# Designing a minibinder for a MerR regulator

The target is a DNA-binding transcriptional regulator of the MerR family, from Micrococcales.

Target sequence: MLIGDLAAAAGVTAKTIRFYESAGVLPMPARQASGYREYDHRAVDRLAFVKAAQAAGLTLAEVVEVVSARESSGAPCEHVAAVLAQHASELEQRIAELTALLAQVRQLGDRAKTLNPSECTPSQVCHLIPVP

Starting binder: DEELSEEEDEFYDRFFEIMFRLYENAGSEEEADEVMRRLRELFEEDDDFSENAEVADEFFDQAEEIIREFATDAEILDELIDELEELRQFFLNQ

All structures and outcomes here are computed rather than measured, with each effect judged by how a predicted interface scores.

## 1. F43→M

The starting binder has no reliable predicted position on the target, so F43, in its second helix, has no known partners. What does methionine do here?

The modelled interface improves greatly, and this design becomes the reference, the best so far. M43 lies against the target's K15, T16 and F19 and makes a backbone hydrogen bond with T13. A flexible chain probably fits this patch more easily than a rigid ring.

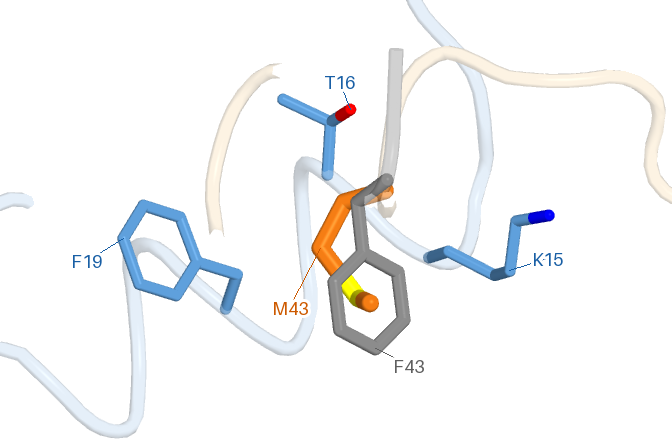
F43→M beside the target's K15, T16 and F19, with the old side chain gray, the new one orange and target residues blue. These views use one predicted model apiece and draw its polar contacts as dashes; the text follows the consensus of the predictions, so the two can differ.

## 2. E2→R, D33→E, R40→M

The binder's E2, in the N-terminal loop, bonds backbone to backbone with the target's G4, while D33 and R40, in helix 2, touch the target's T59 and F19 respectively. What happens when all three change?

Predicted affinity holds steady, and the reference stays. R2 gains contacts with the target's L2 and I3 and a salt bridge to D5, E33 still touches T59, and M40 reaches Y20 as well as F19. Extra contacts need not bring a net gain.

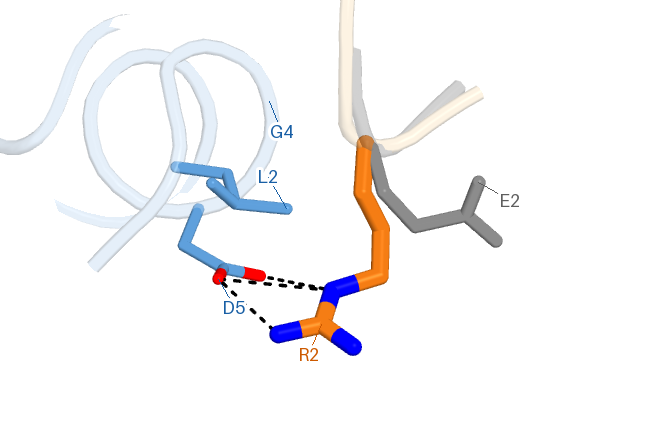
E2→R with the target's L2, G4 and D5.

## 3. F16→N

In the binder's first helix, F16 rests against the target's R18, F19 and S22. Can a small polar amide take its place?

Predicted affinity falls sharply, so F16 stays. N16 hydrogen-bonds to the target's S22 but leaves R18 and F19, and contacts elsewhere go too, including a salt bridge from binder D9 to target R31. The new bond apparently cannot replace the ring's broad nonpolar surface.

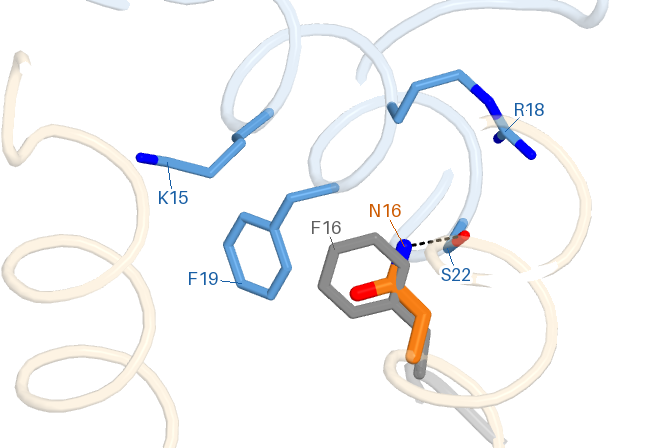
F16→N with the target's K15, R18, F19 and S22.

## 4. E3→Q

The binder's loop residue E3 leans on the target's Y36. Does its charge matter?

The mutant scores level with the reference and is set aside. Q3 keeps Y36 and adds the target's L2, while binder E2 comes close to the like-charged target D5. The contact with Y36 seems not to need an acid.

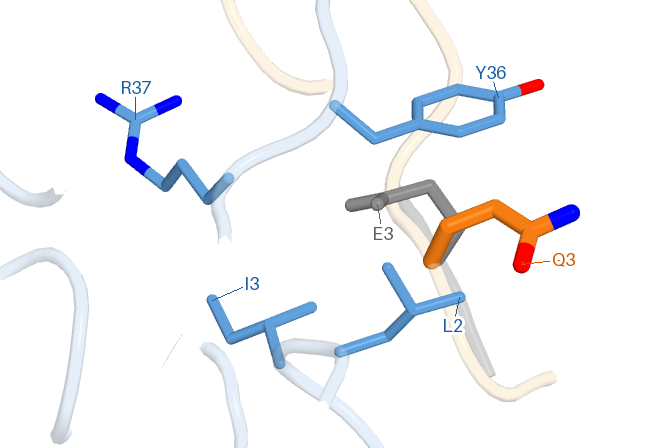
E3→Q with the target's L2, I3, Y36 and R37.

## 5. D1→S, E29→K, E44→A

At the binder's N-terminus, D1 grazes the target's G4. In helix 2, E29 has no lasting partner, and E44 touches the target's V12 and T16, hydrogen-bonding to the latter. What follows from replacing these acids?

The modelled interface improves, and all three mutations enter the reference. S1 makes a backbone hydrogen bond with the target's D5, K29 still has no partner, and A44 only brushes T13 and T16. Binder F49 also meets target K15. Less crowding at position 44 or less repulsion near D5 could help, but no single mutation can be credited.

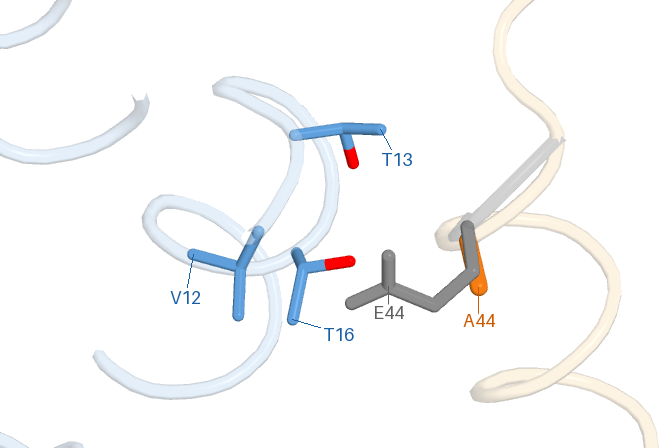
E44→A with the target's V12, T13 and T16.

## 6. E3→Q

In the new reference, binder E3 touches the target's L2 and Y36 and hydrogen-bonds to Y36. How does glutamine fare in this setting?

Predicted affinity barely moves, and E3 remains. Q3 reproduces the same contacts, presumably because an amide can hydrogen-bond to tyrosine much as a carboxylate does.

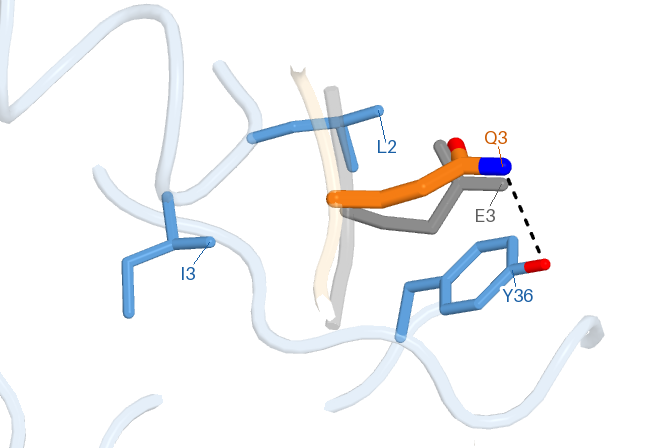
E3→Q with the target's L2, I3 and Y36.

## 7. L4→Q, F16→Y, D33→E

The binder's loop residue L4 lies against the target's I3 and R18, F16 covers R18, F19 and S22, and D33 touches T59. What comes of making the first two more polar and lengthening the third?

The design scores far below the reference and is dropped. The model can no longer place the binder reliably. E33 was part of the neutral step 2, which casts suspicion on the lost leucine or the added hydroxyl, though neither is tested alone.

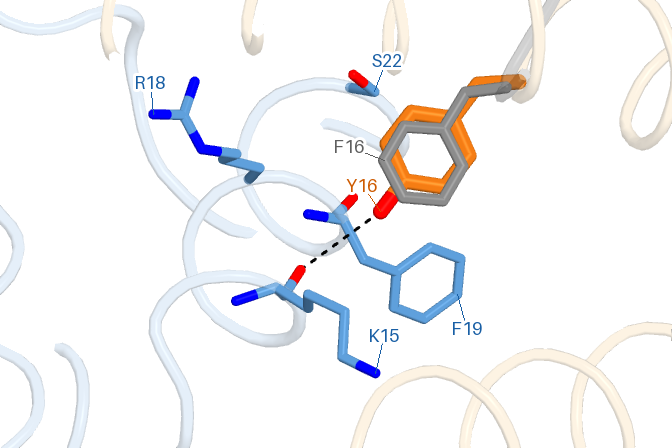
F16→Y with the target's K15, R18, F19 and S22.

## 8. D33→Q

Binder D33 sits against the target's loop residue T59. Will a longer, neutral side chain serve?

The modelled interface deteriorates, so aspartate stays. Q33 still touches T59, leaving the contacts without an explanation. Since glutamate appeared to be tolerated in step 2, charge may matter more than length.

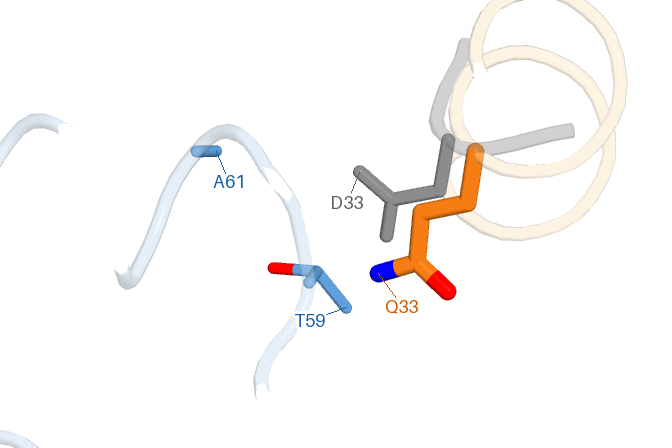
D33→Q with the target's T59 and A61.

## 9. R40→E

Binder R40 touches the target's F19 and Q54 and hydrogen-bonds to Q54. What if its charge is reversed?

Predicted affinity rises, and E40 joins the reference. It keeps the F19 contact and the Q54 bond, reaches the target's L60 and hydrogen-bonds to Y20, although binder M36 loses touch with L60. A carboxylate can accept hydrogen bonds from both a tyrosine hydroxyl and a glutamine amide, which likely explains the gain.

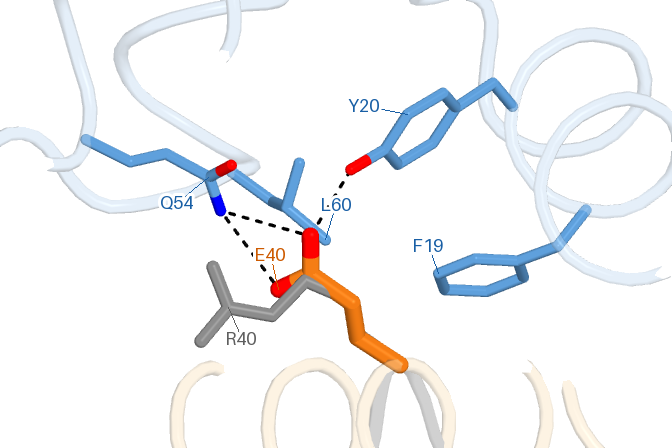
R40→E with the target's F19, Y20, Q54 and L60.

## 10. E45→D

In the loop after helix 2, binder E45 makes a backbone hydrogen bond with the target's K15. Does a shorter acid change anything?

The score stays near that of the reference, which is retained. D45 makes the same bond, as one might expect of a backbone interaction. Binder D47 loses its salt bridge to K15 at no evident cost.

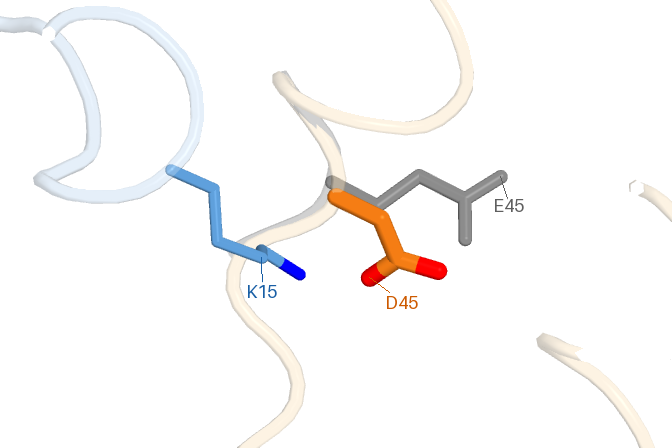
E45→D with the target's K15.

## 11. L39→T

From helix 2, binder L39 presses on the target's F19. What does a smaller, partly polar residue do?

The modelled interface is about as good as before, and L39 remains. T39 still reaches F19, perhaps because its methyl group supplies enough nonpolar surface. Binder Y12 slips off target R18 with little consequence.

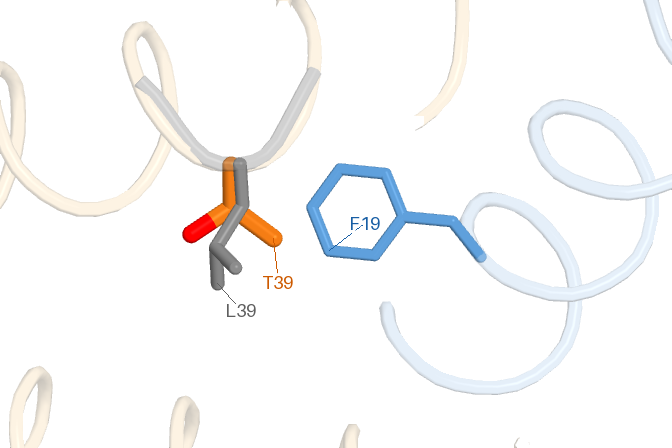
L39→T with the target's F19.

## 12. D46→S

The binder's loop residue D46 only skims the target's T13. How does serine compare?

Predicted affinity is essentially unchanged, so the mutation is not kept. S46 is just as peripheral, while binder D47 trades its salt bridge with target K15 for a backbone hydrogen bond. This loop appears adaptable.

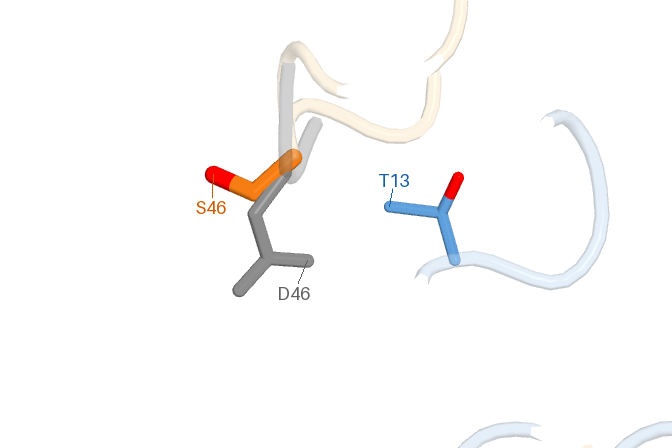
D46→S with the target's T13.

## 13. F16→V

Binder F16 still spans the target's R18, F19 and S22. Is a smaller hydrophobic residue enough?

Predicted affinity falls, and phenylalanine stays. V16 touches only S22, and binder E2 loses the target's L2. Valine and asparagine both miss R18 and F19, suggesting that this position needs reach as well as nonpolar character.

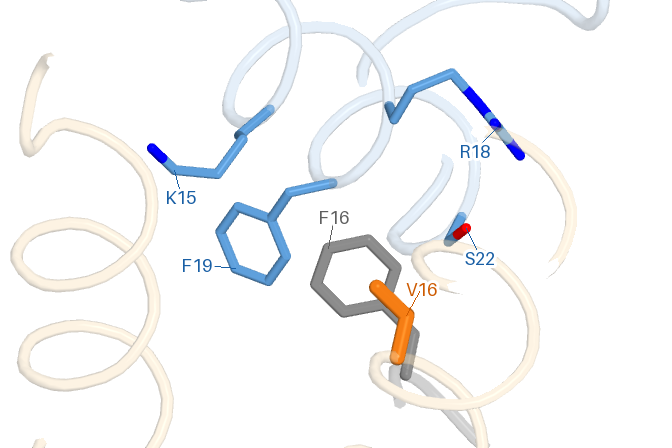
F16→V with the target's K15, R18, F19 and S22.

## 14. E40→D

Binder E40 lies among the target's F19, Y20 and L60, hydrogen-bonded to Y20 and Q54. What happens with one methylene fewer?

The mutant scores on a par with the reference, which keeps E40. D40 preserves all these interactions, though binder E2 parts from target L2. The carboxylate seems more important than the exact length.

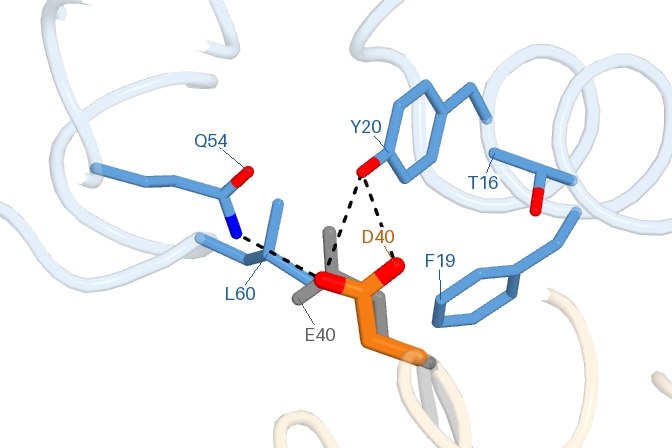
E40→D with the target's T16, F19, Y20, Q54 and L60.

## 15. A44→L

Binder A44 makes only glancing contact with the target's T13 and T16. How does a larger nonpolar side chain sit here?

The modelled interface deteriorates, and alanine is retained. L44 settles against the target's T16 and binder M36 regains L60, but binder D33 leaves T59, E40 no longer packs against Y20, and M43 loses its bond with T13. The added bulk probably nudges helix 2 out of place.

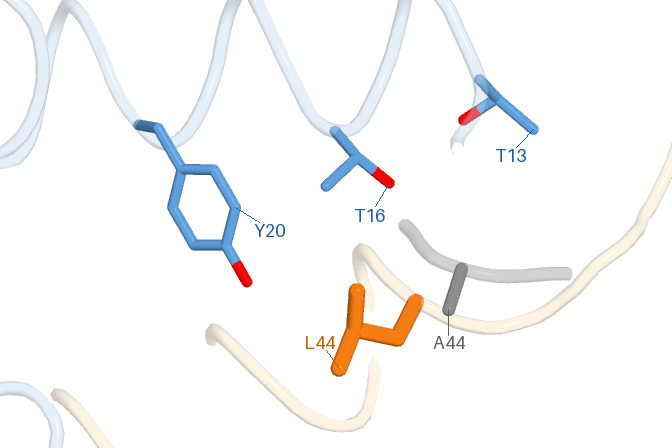
A44→L with the target's T13, T16 and Y20.

## 16. F16→Q, D33→F, M43→I

Binder F16 covers the target's R18, F19 and S22, and D33 meets T59. M43 lies on the target's K15, T16 and F19, with backbone hydrogen bonds to T13 and T16. What does changing them together do?

Predicted affinity falls steeply, and the reference stands. No dependable binding arrangement emerges. Each position has proved sensitive on its own, so the missing ring, the missing acid and the branched isoleucine could all contribute.

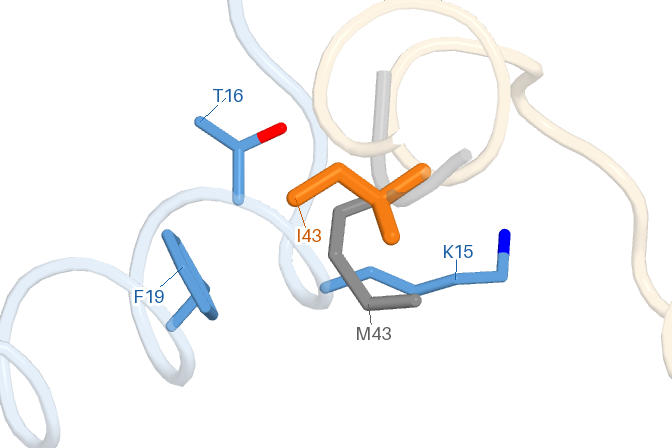
M43→I with the target's K15, T16 and F19.

## 17. F49→L

The binder's loop residue F49 now just brushes the target's K15. Does its ring count for anything?

The design scores much like the reference, so F49 stays. L49 is equally marginal, and binder D47 gains a backbone hydrogen bond with K15. A ring with so little to lie against probably adds little.

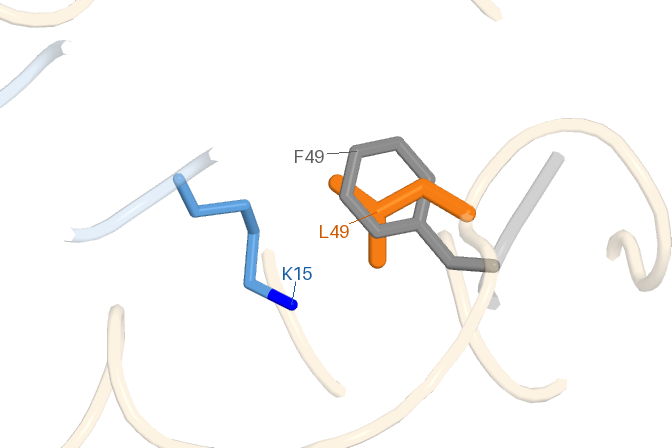
F49→L with the target's K15.

## 18. E3→Q, E40→P, D46→N

Binder E3 touches the target's Y36, and D46 grazes T13. E40 contacts the target's F19, Y20 and L60 and bonds to Y20 and Q54. What is the effect of two amides and a proline?

The modelled interface deteriorates badly, and the mutations are discarded. Q3 keeps the target's Y36 and N46 skims K15, but P40 retains only F19. Binder M43 and E45 also lose their backbone bonds to the target. Positions 3 and 46 tolerated earlier changes, so the likeliest cause is proline, which removes the carboxylate and tends to distort helices.

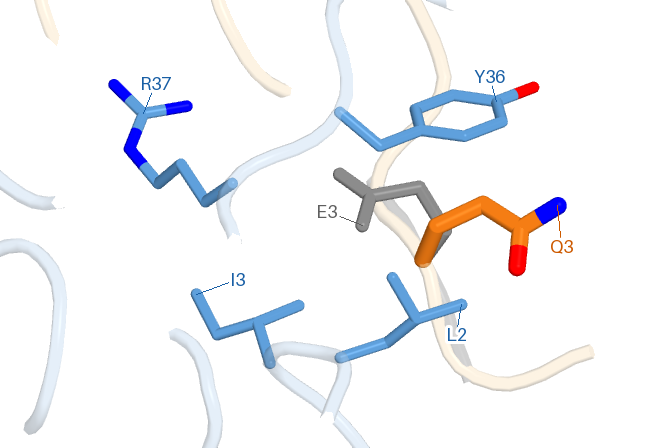
E3→Q with the target's L2, I3, Y36 and R37.

## What the target asks of a binder

The best design is the reference from step 9, carrying D1→S, E29→K, R40→E, F43→M and E44→A. It scores far above the start, and its interface is predicted with confidence.

Final binder: SEELSEEEDEFYDRFFEIMFRLYENAGSKEEADEVMRRLEELMAEDDDFSENAEVADEFFDQAEEIIREFATDAEILDELIDELEELRQFFLNQ

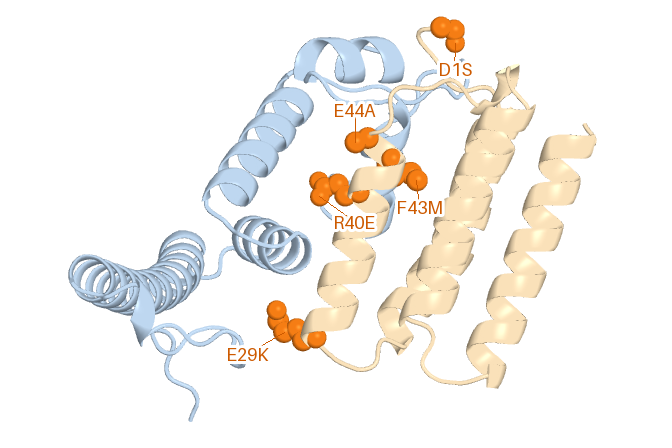
The final complex, with the target pale blue, the binder pale orange and side chains that differ from the start as orange spheres.

The predictions favor nonpolar packing around the target's F19, which is met by binder F16, F20, M36, L39 and M43. Position 16 does best with phenylalanine and position 43 with flexible methionine, while position 39 also accepts threonine.

Beside this patch, they favor an acid, glutamate or aspartate, at binder position 40 to hydrogen-bond with the target's Y20 and Q54. They also prefer a small residue at binder position 44, and aspartate over glutamine at 33.

In the model, binder D9 forms salt bridges with the target's R18 and R37, and binder D13 with R18, though neither was mutated. The binder's N-terminal loop lies along the target's, with binder L4 against target I3 and R18. Binder positions 3, 45, 46 and 49 tolerate the substitutions tried there singly.

The predictions argue against small or polar residues at binder position 16, bulk at 44, a rigid ring at 43 and, less certainly, proline at 40.